User: The target is a bacterial nucleoid DNA-binding protein from Erysipelotrichaceae: MPKYVSRESLVQAMIHDLGLSGKDAQDAVTLVFNELTDCLADNGTADIAGFGKFVLFHRKERMGINPVTGERIVIEASEFPKFKPSATLKKRCNECRVEK

The starting design is a 79-residue minibinder: SSAARVRAQRRRLKRMVPFVRRRLEERPEDLSPETRREFERGLAEVAEEADRADDEAAMRRARLKFALVAIFIVLALHS

Co-folded model of the target and the binder:
């Protein structure tokens, strides 16, 4: 039975469970994810105990080969976010593999 | 301005906290008394932090604390 969590599902839960207006519920959920985004954009770490960490992985500029043409190219430096699950989260995910 | 934004966010937090507190009071059977007291303490702390906040960084921390408390309440009600 697939469960689905989204910004909208959290917003709806805040409206129905907490009585927040749609605007207030949406702003609260948005704030959490904007803070995560701002933290990562500022090269920080967002550590959520029992769940995991969001970090930036920095790739340096380097030389590569165009796989189509064989020409040498410059691969530009880049940043991308990575999620590092906690041991607790990984354990929970693997519990579903024990014949249930 | 920065001061105007801080004042506007303080008013907003001070409005939202009572709504959430009222919902906790209306649903006493959904949470243990101990868990409910912890959430009510968290909401009181948000209100105090909002009152003390005098710049955007402090207000952002108060707003973030509110959002996290609200999310955890929702998660507790669903478990």
């Amino acid at each position: 039975m697939p469960k689905y969590v989204s910004r909208e599902s959290l917003v709806q839960a805040m409206i129905h469970d907490l009585g927040l207006s749609g605007k207030d519920a949406q702003d609260a959920v948005t704030l959490v994810f904007n803070e995560l985004t701002d933290c990562l954009a500022d090269n920080g770490t967002a550590d959520i105990a029992g769940f995991g960490k969001f970090v930036l992985f920095h790739r340096k500029e380097r030389m590569g080969i165009n796989p189509v043409t064989g020409e040498r190219i410059v691969i530009e430096a880049s940043e991308f976010p990575k999620f590092k699950p906690s041991a607790t989260l990984k354990k929970r995910c693997n519990e579903c593999r024990v014949e249930k | 301005s920065s001061a105007a934004r801080v004042r506007a966010q303080r008013r907003r937090l001070k409005r939202m906290v009572p709504f959430v507190r009222r919902r906790l009071e209306e649903r006493p059977e959904d949470l243990s008394p101990e868990t409910r007291r912890e959430f009510e303490r968290g909401l009181a702390e948000v209100a105090e932090e909002a009152d003390r906040a005098d710049d955007e960084a402090a207000m952002r921390r108060a707003r973030l604390k509110f959002a996290l408390v609200a999310i955890f309440i929702v998660l507790a009600l669903h478990s």

Where do they meet?

Expert: The binder's first and third helices lie against a helical surface of the target, where nonpolar Met14, Leu18, Leu20, Leu31 and Val32 sit alongside acidic Asp17, Asp24, Asp27 and Glu35. All structures and binding effects here are computed, not measured. Each variant is made from, and compared with, the best design so far, called the parent.

User: Binder Arg60 forms a salt bridge with target Glu35, Leu64 touches Val32 and Glu35, and Phe66 touches Leu20. Is changing Arg60 to Val, Leu64 to Phe and Phe66 to Tyr bad news for binding?

Expert: Yes, it's predicted to be bad news. The variant has no reliable placement on the target. Lost charge pairing or crowding by the larger side chains could be responsible, but the substitutions can't be judged separately.

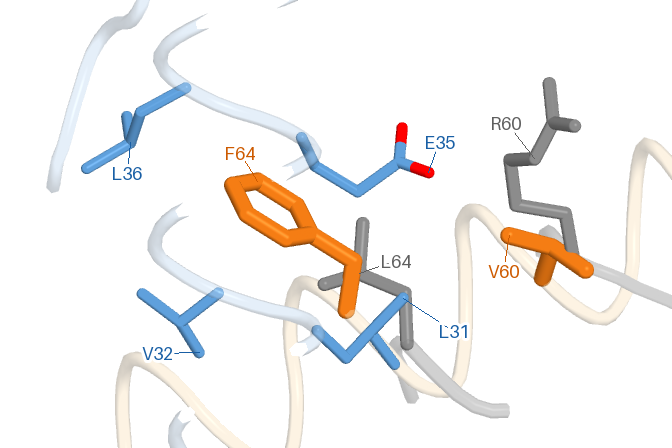
Leu64 to Phe and Arg60 to Val near target Val32 and Glu35, with old side chains gray, new ones orange and target residues blue. Only one of the repeated predictions is pictured each time, with dashes for its possible hydrogen bonds; some don't hold up in repeat predictions, and the text doesn't count them.

User: Binder Arg23, in the first helix, hydrogen-bonds to the backbone of target His16 and Asp17 and rests against Leu18. Is binding impaired by Arg23 to Met?

Expert: Yes, predicted binding is impaired. The modelled complex is too uncertain to show new contacts, though a long nonpolar side chain may fit poorly beside those backbone groups.

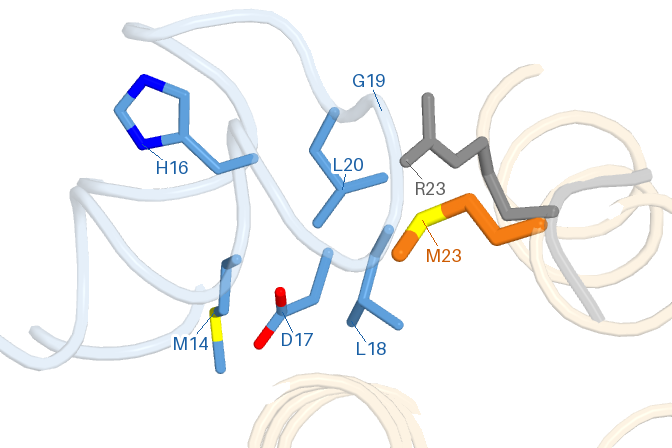
Arg23 to Met, overlaid on the parent's pose, near target His16, Asp17 and Leu18.

User: True or false: changing that same Arg23 to Gly would boost affinity.

Expert: True, predicted affinity goes up sharply, and this variant becomes the parent. Glycine only grazes target Asp17 and Leu18, so arginine's hydrogen bonds appear dispensable. Removing the side chain may let the binder settle better against the target.

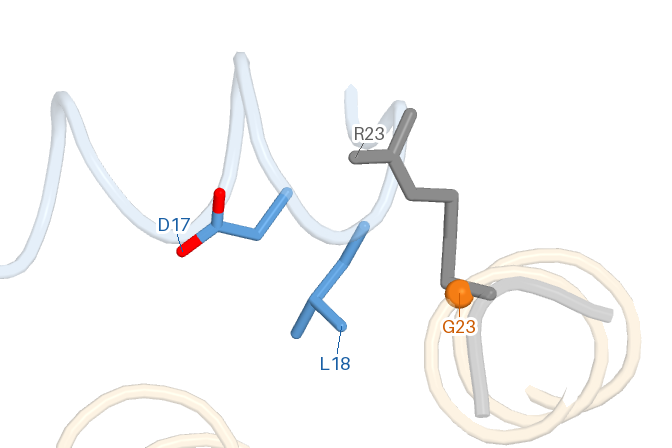
Arg23 to Gly near target Asp17 and Leu18, with the earlier binder overlaid on the variant's pose.

User: In the binder's third helix, Arg60 pairs with target Glu35, Leu77 brushes Asp17, and His78 hydrogen-bonds to Asp17 and, through its backbone, Lys3. In which direction do Arg60 to His, Leu77 to Arg and His78 to Phe push binding?

Expert: Downward, in the prediction. His60 hydrogen-bonds to Glu35, Arg77 finds no lasting partner, and Phe78 keeps the Lys3 bond while leaning on target Ala13. Giving up a salt bridge and the hydrogen bond to Asp17 may outweigh the new packing.

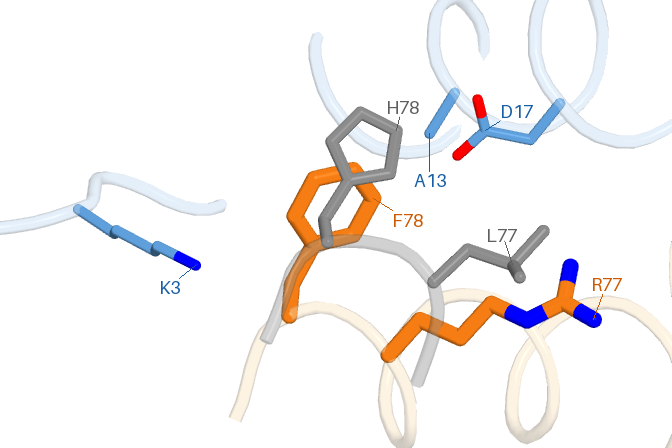
His78 to Phe and Leu77 to Arg near target Lys3, Ala13 and Asp17.

User: Binder Leu68, midway along that helix, sits against target Val32. If we introduce Leu68 to Ile, should we expect improvement?

Expert: No, expect a decline. Isoleucine makes only glancing contact with target Val32 and Ile48. It is the same size as leucine but branches nearer the backbone, so shape probably matters here.

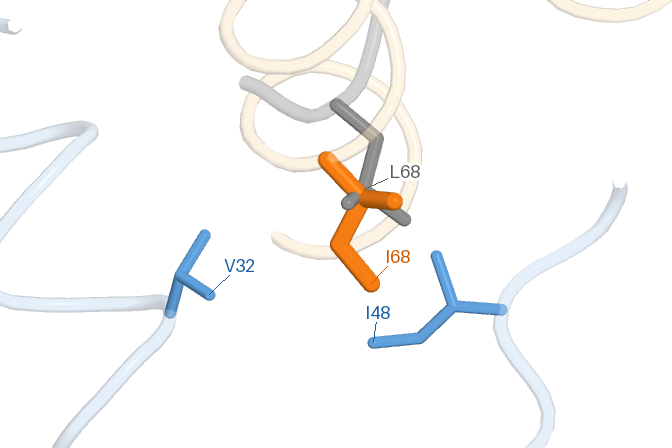
Leu68 to Ile beside target Val32 and Ile48.

User: Binder Met16, in the first helix, lies across target Leu20 and Asp24. Does the Met16 to Ile variant outperform the parent?

Expert: No, it's predicted to underperform badly. Isoleucine keeps the Asp24 contact but loses Leu20, suggesting that methionine's length and flexibility help it reach that target loop.

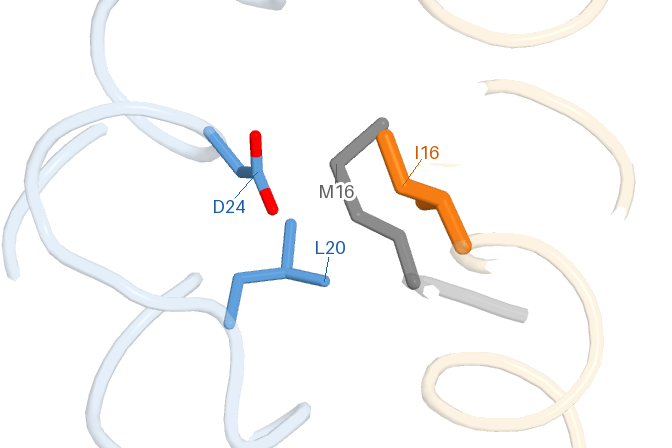
Met16 to Ile beside target Leu20 and Asp24.

User: Binder Arg12 forms salt bridges with target Asp24 and Asp27, near the like-charged Lys23. Ile71 contacts target Leu10, Val29 and Val32, and Leu77 skims Asp17. Are Arg12 to Leu, Ile71 to Val and Leu77 to Tyr bad news together?

Expert: Yes, very bad news for predicted binding, and no dependable bound arrangement emerges. Leucine can't pair with the aspartates, and valine offers less nonpolar bulk. Either could hurt, as could the tyrosine.

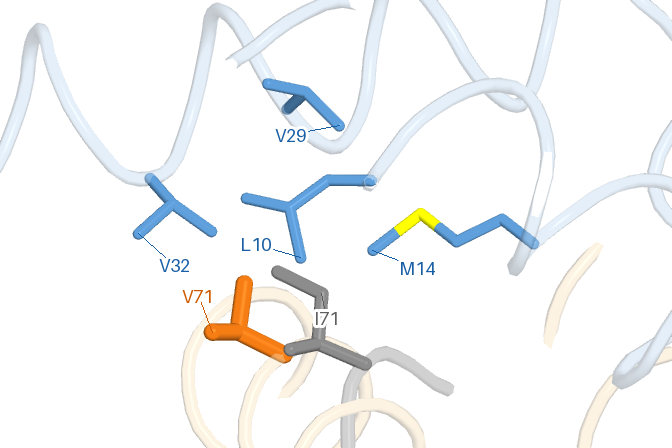
Ile71 to Val among target Leu10, Met14, Val29 and Val32.

User: Binder Phe19 lightly touches target Leu18, Gly19 and Leu20, while Leu64 meets Val32 and Glu35. Is binding impaired by Phe19 to Asn with Leu64 to Val?

Expert: Not at all; predicted binding is enhanced, and both carry forward. Asn19 keeps the same light contacts, and Val64 rests on target Leu31 and Glu35. A polar residue may suit the loosely packed position 19, or valine may fit better at 64; neither is tested alone.

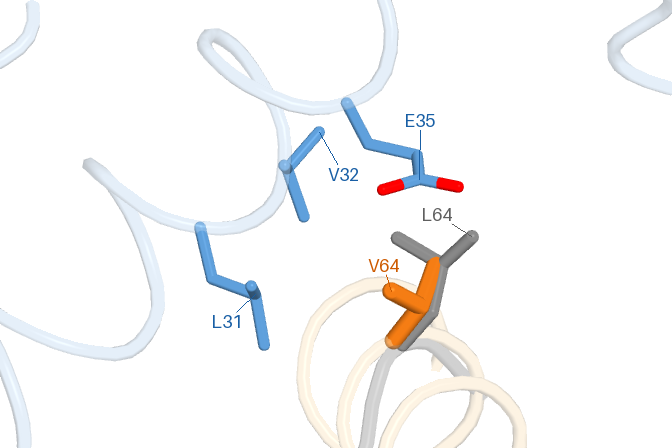
Leu64 to Val near target Leu31, Val32 and Glu35.

User: Binder Leu68 still contacts target Val32. True or false: Leu68 to Tyr would boost affinity.

Expert: False; computed affinity drops steeply. Tyrosine touches both Val32 and target Ile48, so the contacts alone don't explain it. Its bulky ring and polar hydroxyl may be awkward in a nonpolar spot that suits leucine.

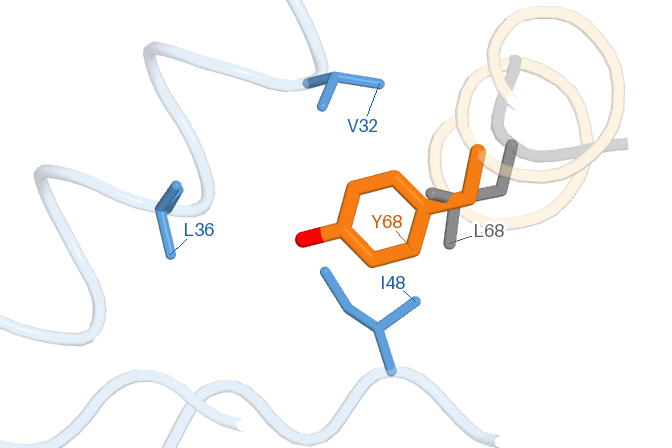
Leu68 to Tyr near target Val32, Leu36 and Ile48.

User: Binder Asn19 grazes target Leu18, Gly19 and Leu20, and Val74 nestles against Ala13, Met14 and Leu18. Which way do Asn19 to Phe and Val74 to Ile push binding?

Expert: Far downward, by prediction. Both positions keep their partners. Elsewhere, binder Leu75 loses target Leu10, while binder Ser79 gains a hydrogen bond to target Arg92. The larger isoleucine may nudge the helix out of place, though restoring phenylalanine could also contribute.

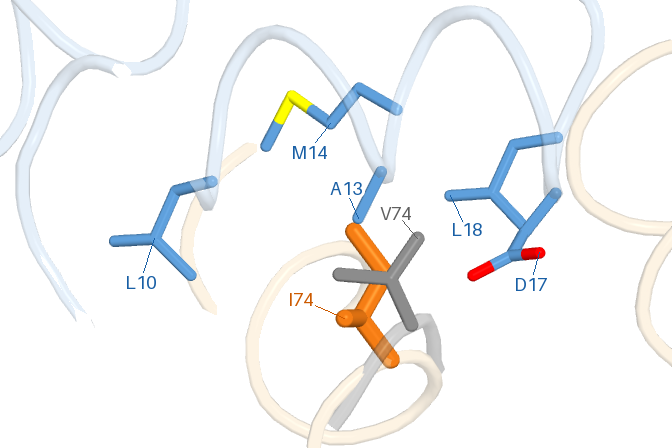
Val74 to Ile against target Ala13, Met14 and Leu18.

User: Binder Val20 touches target Leu18, Ala67 touches target Ala28, and Glu29, in a binder loop, has no stable contact. Should we expect improvement from Val20 to Ala, Glu29 to His and Ala67 to Gly?

Expert: Yes, improvement is expected, and this becomes the parent. Ala20 still meets Leu18, His29 stays unengaged, and Gly67 brushes target Met14, Ala28 and Val32. Binder Asn19 gains a hydrogen bond to the target's Gly19 backbone and Ala70 reaches Met14, although Arg12 loses its packing against Asp27. Smaller side chains may let the helices approach more closely, but no single substitution can take the credit.

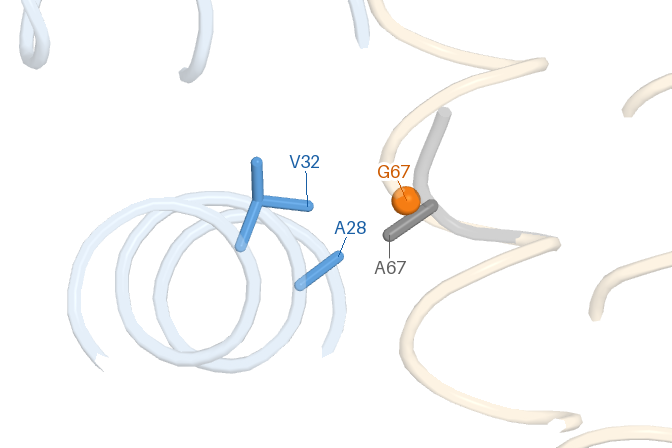
Ala67 to Gly opposite target Ala28 and Val32.

User: Glu48, in the binder's second helix, has no consistent target contact. Does the Glu48 to Arg variant outperform the parent?

Expert: No, they're predicted to perform alike, so the parent stays. Arginine finds no partner either, and the charge reversal is probably too distant to matter.

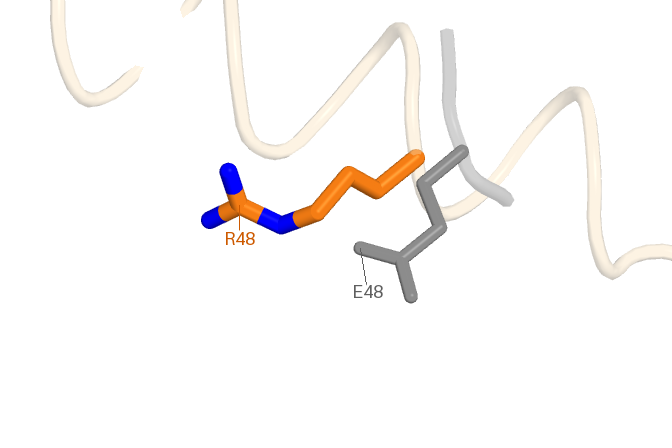
Glu48 to Arg, with no target residue close enough to draw.

User: Its neighbor Glu49 is also clear of the target. Is Glu49 to Met bad news for binding?

Expert: No, the prediction is neither good nor bad, and the substitution isn't kept. Methionine likewise stays off the interface, apparently with no target surface to cover.

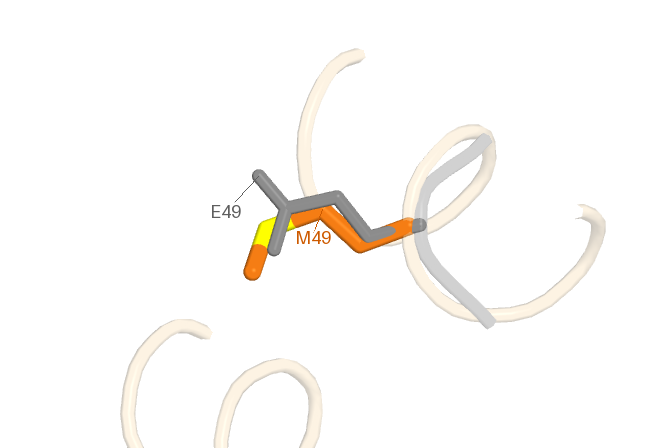
Glu49 to Met, with no target residue nearby.

User: Binder Phe72 lies on the target's strand residues Ile48 and Phe51, and Ile73 just reaches target Leu18. Is binding impaired by Phe72 to Leu with Ile73 to Ala?

Expert: No, predicted binding is preserved, and the parent stands. Leu72 keeps both partners, while Ala73 has none. Binder Leu68 and Ser79 gain contacts with target Ile48 and Arg92, respectively, and Arg60 loses a salt bridge to target Asp38. An aromatic ring seems optional at 72.

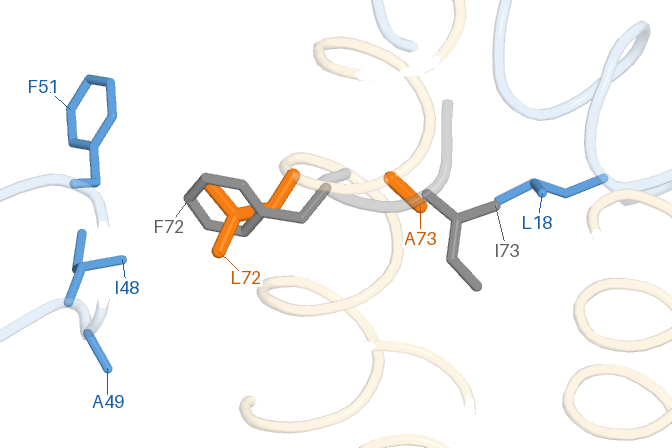
Phe72 to Leu and Ile73 to Ala near target Leu18, Ile48 and Phe51.

User: Binder Glu56, early in the third helix, lacks a regular target partner. True or false: Glu56 to Leu would boost affinity.

Expert: False; modelled affinity stays level, so Glu56 remains. Leucine doesn't engage the target either. Binder Arg12 is no longer close to target Lys23, without evident benefit.

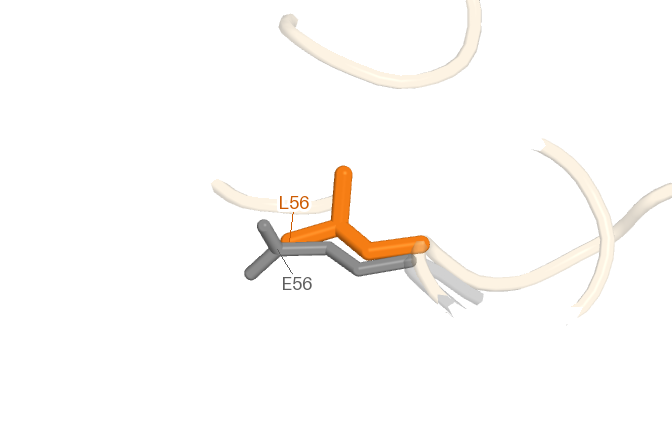
Glu56 to Leu, with no target residue within drawing range.

User: Binder Phe66 contacts target Leu20, Ile71 contacts Leu10, Met14 and Val32, and Leu75 contacts Val5 and Leu10. In which direction do Phe66 to Trp, Ile71 to Trp and Leu75 to Lys push binding?

Expert: Steeply downward, according to the prediction, with no trustworthy pose to inspect. Two large rings and a new charge plausibly disrupt this nonpolar face, though their individual effects are unknown.

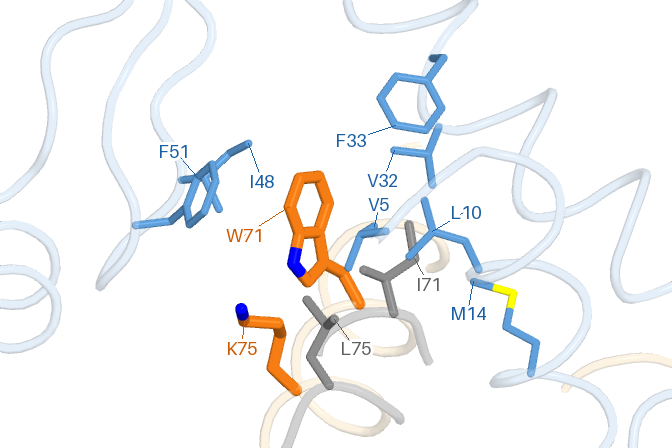
Ile71 to Trp and Leu75 to Lys among target Val5, Leu10, Met14 and Val32.

User: Binder His78 hydrogen-bonds to target Asp17, while Glu48 remains off the interface. If we introduce Glu48 to Arg and His78 to Asn, should we expect improvement?

Expert: No, expect no meaningful change, and the parent is retained. Arg48 stays unpaired, while Asn78 keeps the Asp17 bond and adds one from its backbone to target Lys3. Since Glu48 to Arg alone looks neutral, asparagine seems a fair stand-in for histidine.

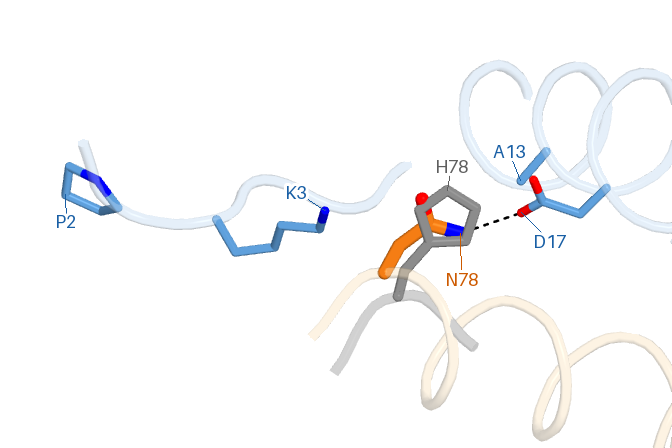
His78 to Asn near target Lys3, Ala13 and Asp17.

User: Which design is best overall?

Expert: The best predicted binder is: SSAARVRAQRRRLKRMVPNARRGLEERPHDLSPETRREFERGLAEVAEEADRADDEAAMRRARVKFGLVAIFIVLALHS

It carries Phe19 to Asn, Val20 to Ala, Arg23 to Gly, Glu29 to His, Leu64 to Val and Ala67 to Gly. It is predicted to bind far better than the starting design, with a confidently modelled interface.

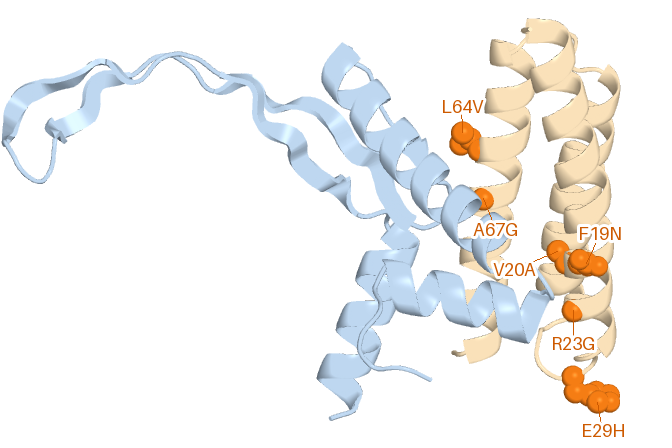
The whole final complex, with the target pale blue, the binder pale orange and side chains that differ from the start as orange spheres.

User: What does this target want from a binder?

Expert: The predictions favor a closely fitted nonpolar core. Binder Met16 and Phe66 cover target Leu20, Leu68 meets Val32, and Ile71, Val74 and Leu75 cover the patch around Leu10 and Met14. Position 16 prefers flexible methionine to isoleucine, and 68 prefers leucine to isoleucine or tyrosine, while 72 appears to accept phenylalanine or leucine against the target's strands.

Around that core, they favor partners for the target's acids: binder Arg12 and Arg15 for Asp24, Arg12 also for Asp27, Arg60 for Glu35 and Asp38, and Arg27 plus a hydrogen-bonding residue at 78 for Asp17.

They also favor small residues in places, most clearly glycine at binder position 23. Asn19, Ala20, Val64 and Gly67 have support only in combination, and substitutions at 48, 49 and 56 make little difference. The predictions argue against methionine at 23, and against combinations that remove salt bridges to Asp24, Asp27 or Glu35 or put extra bulk or charge into the core.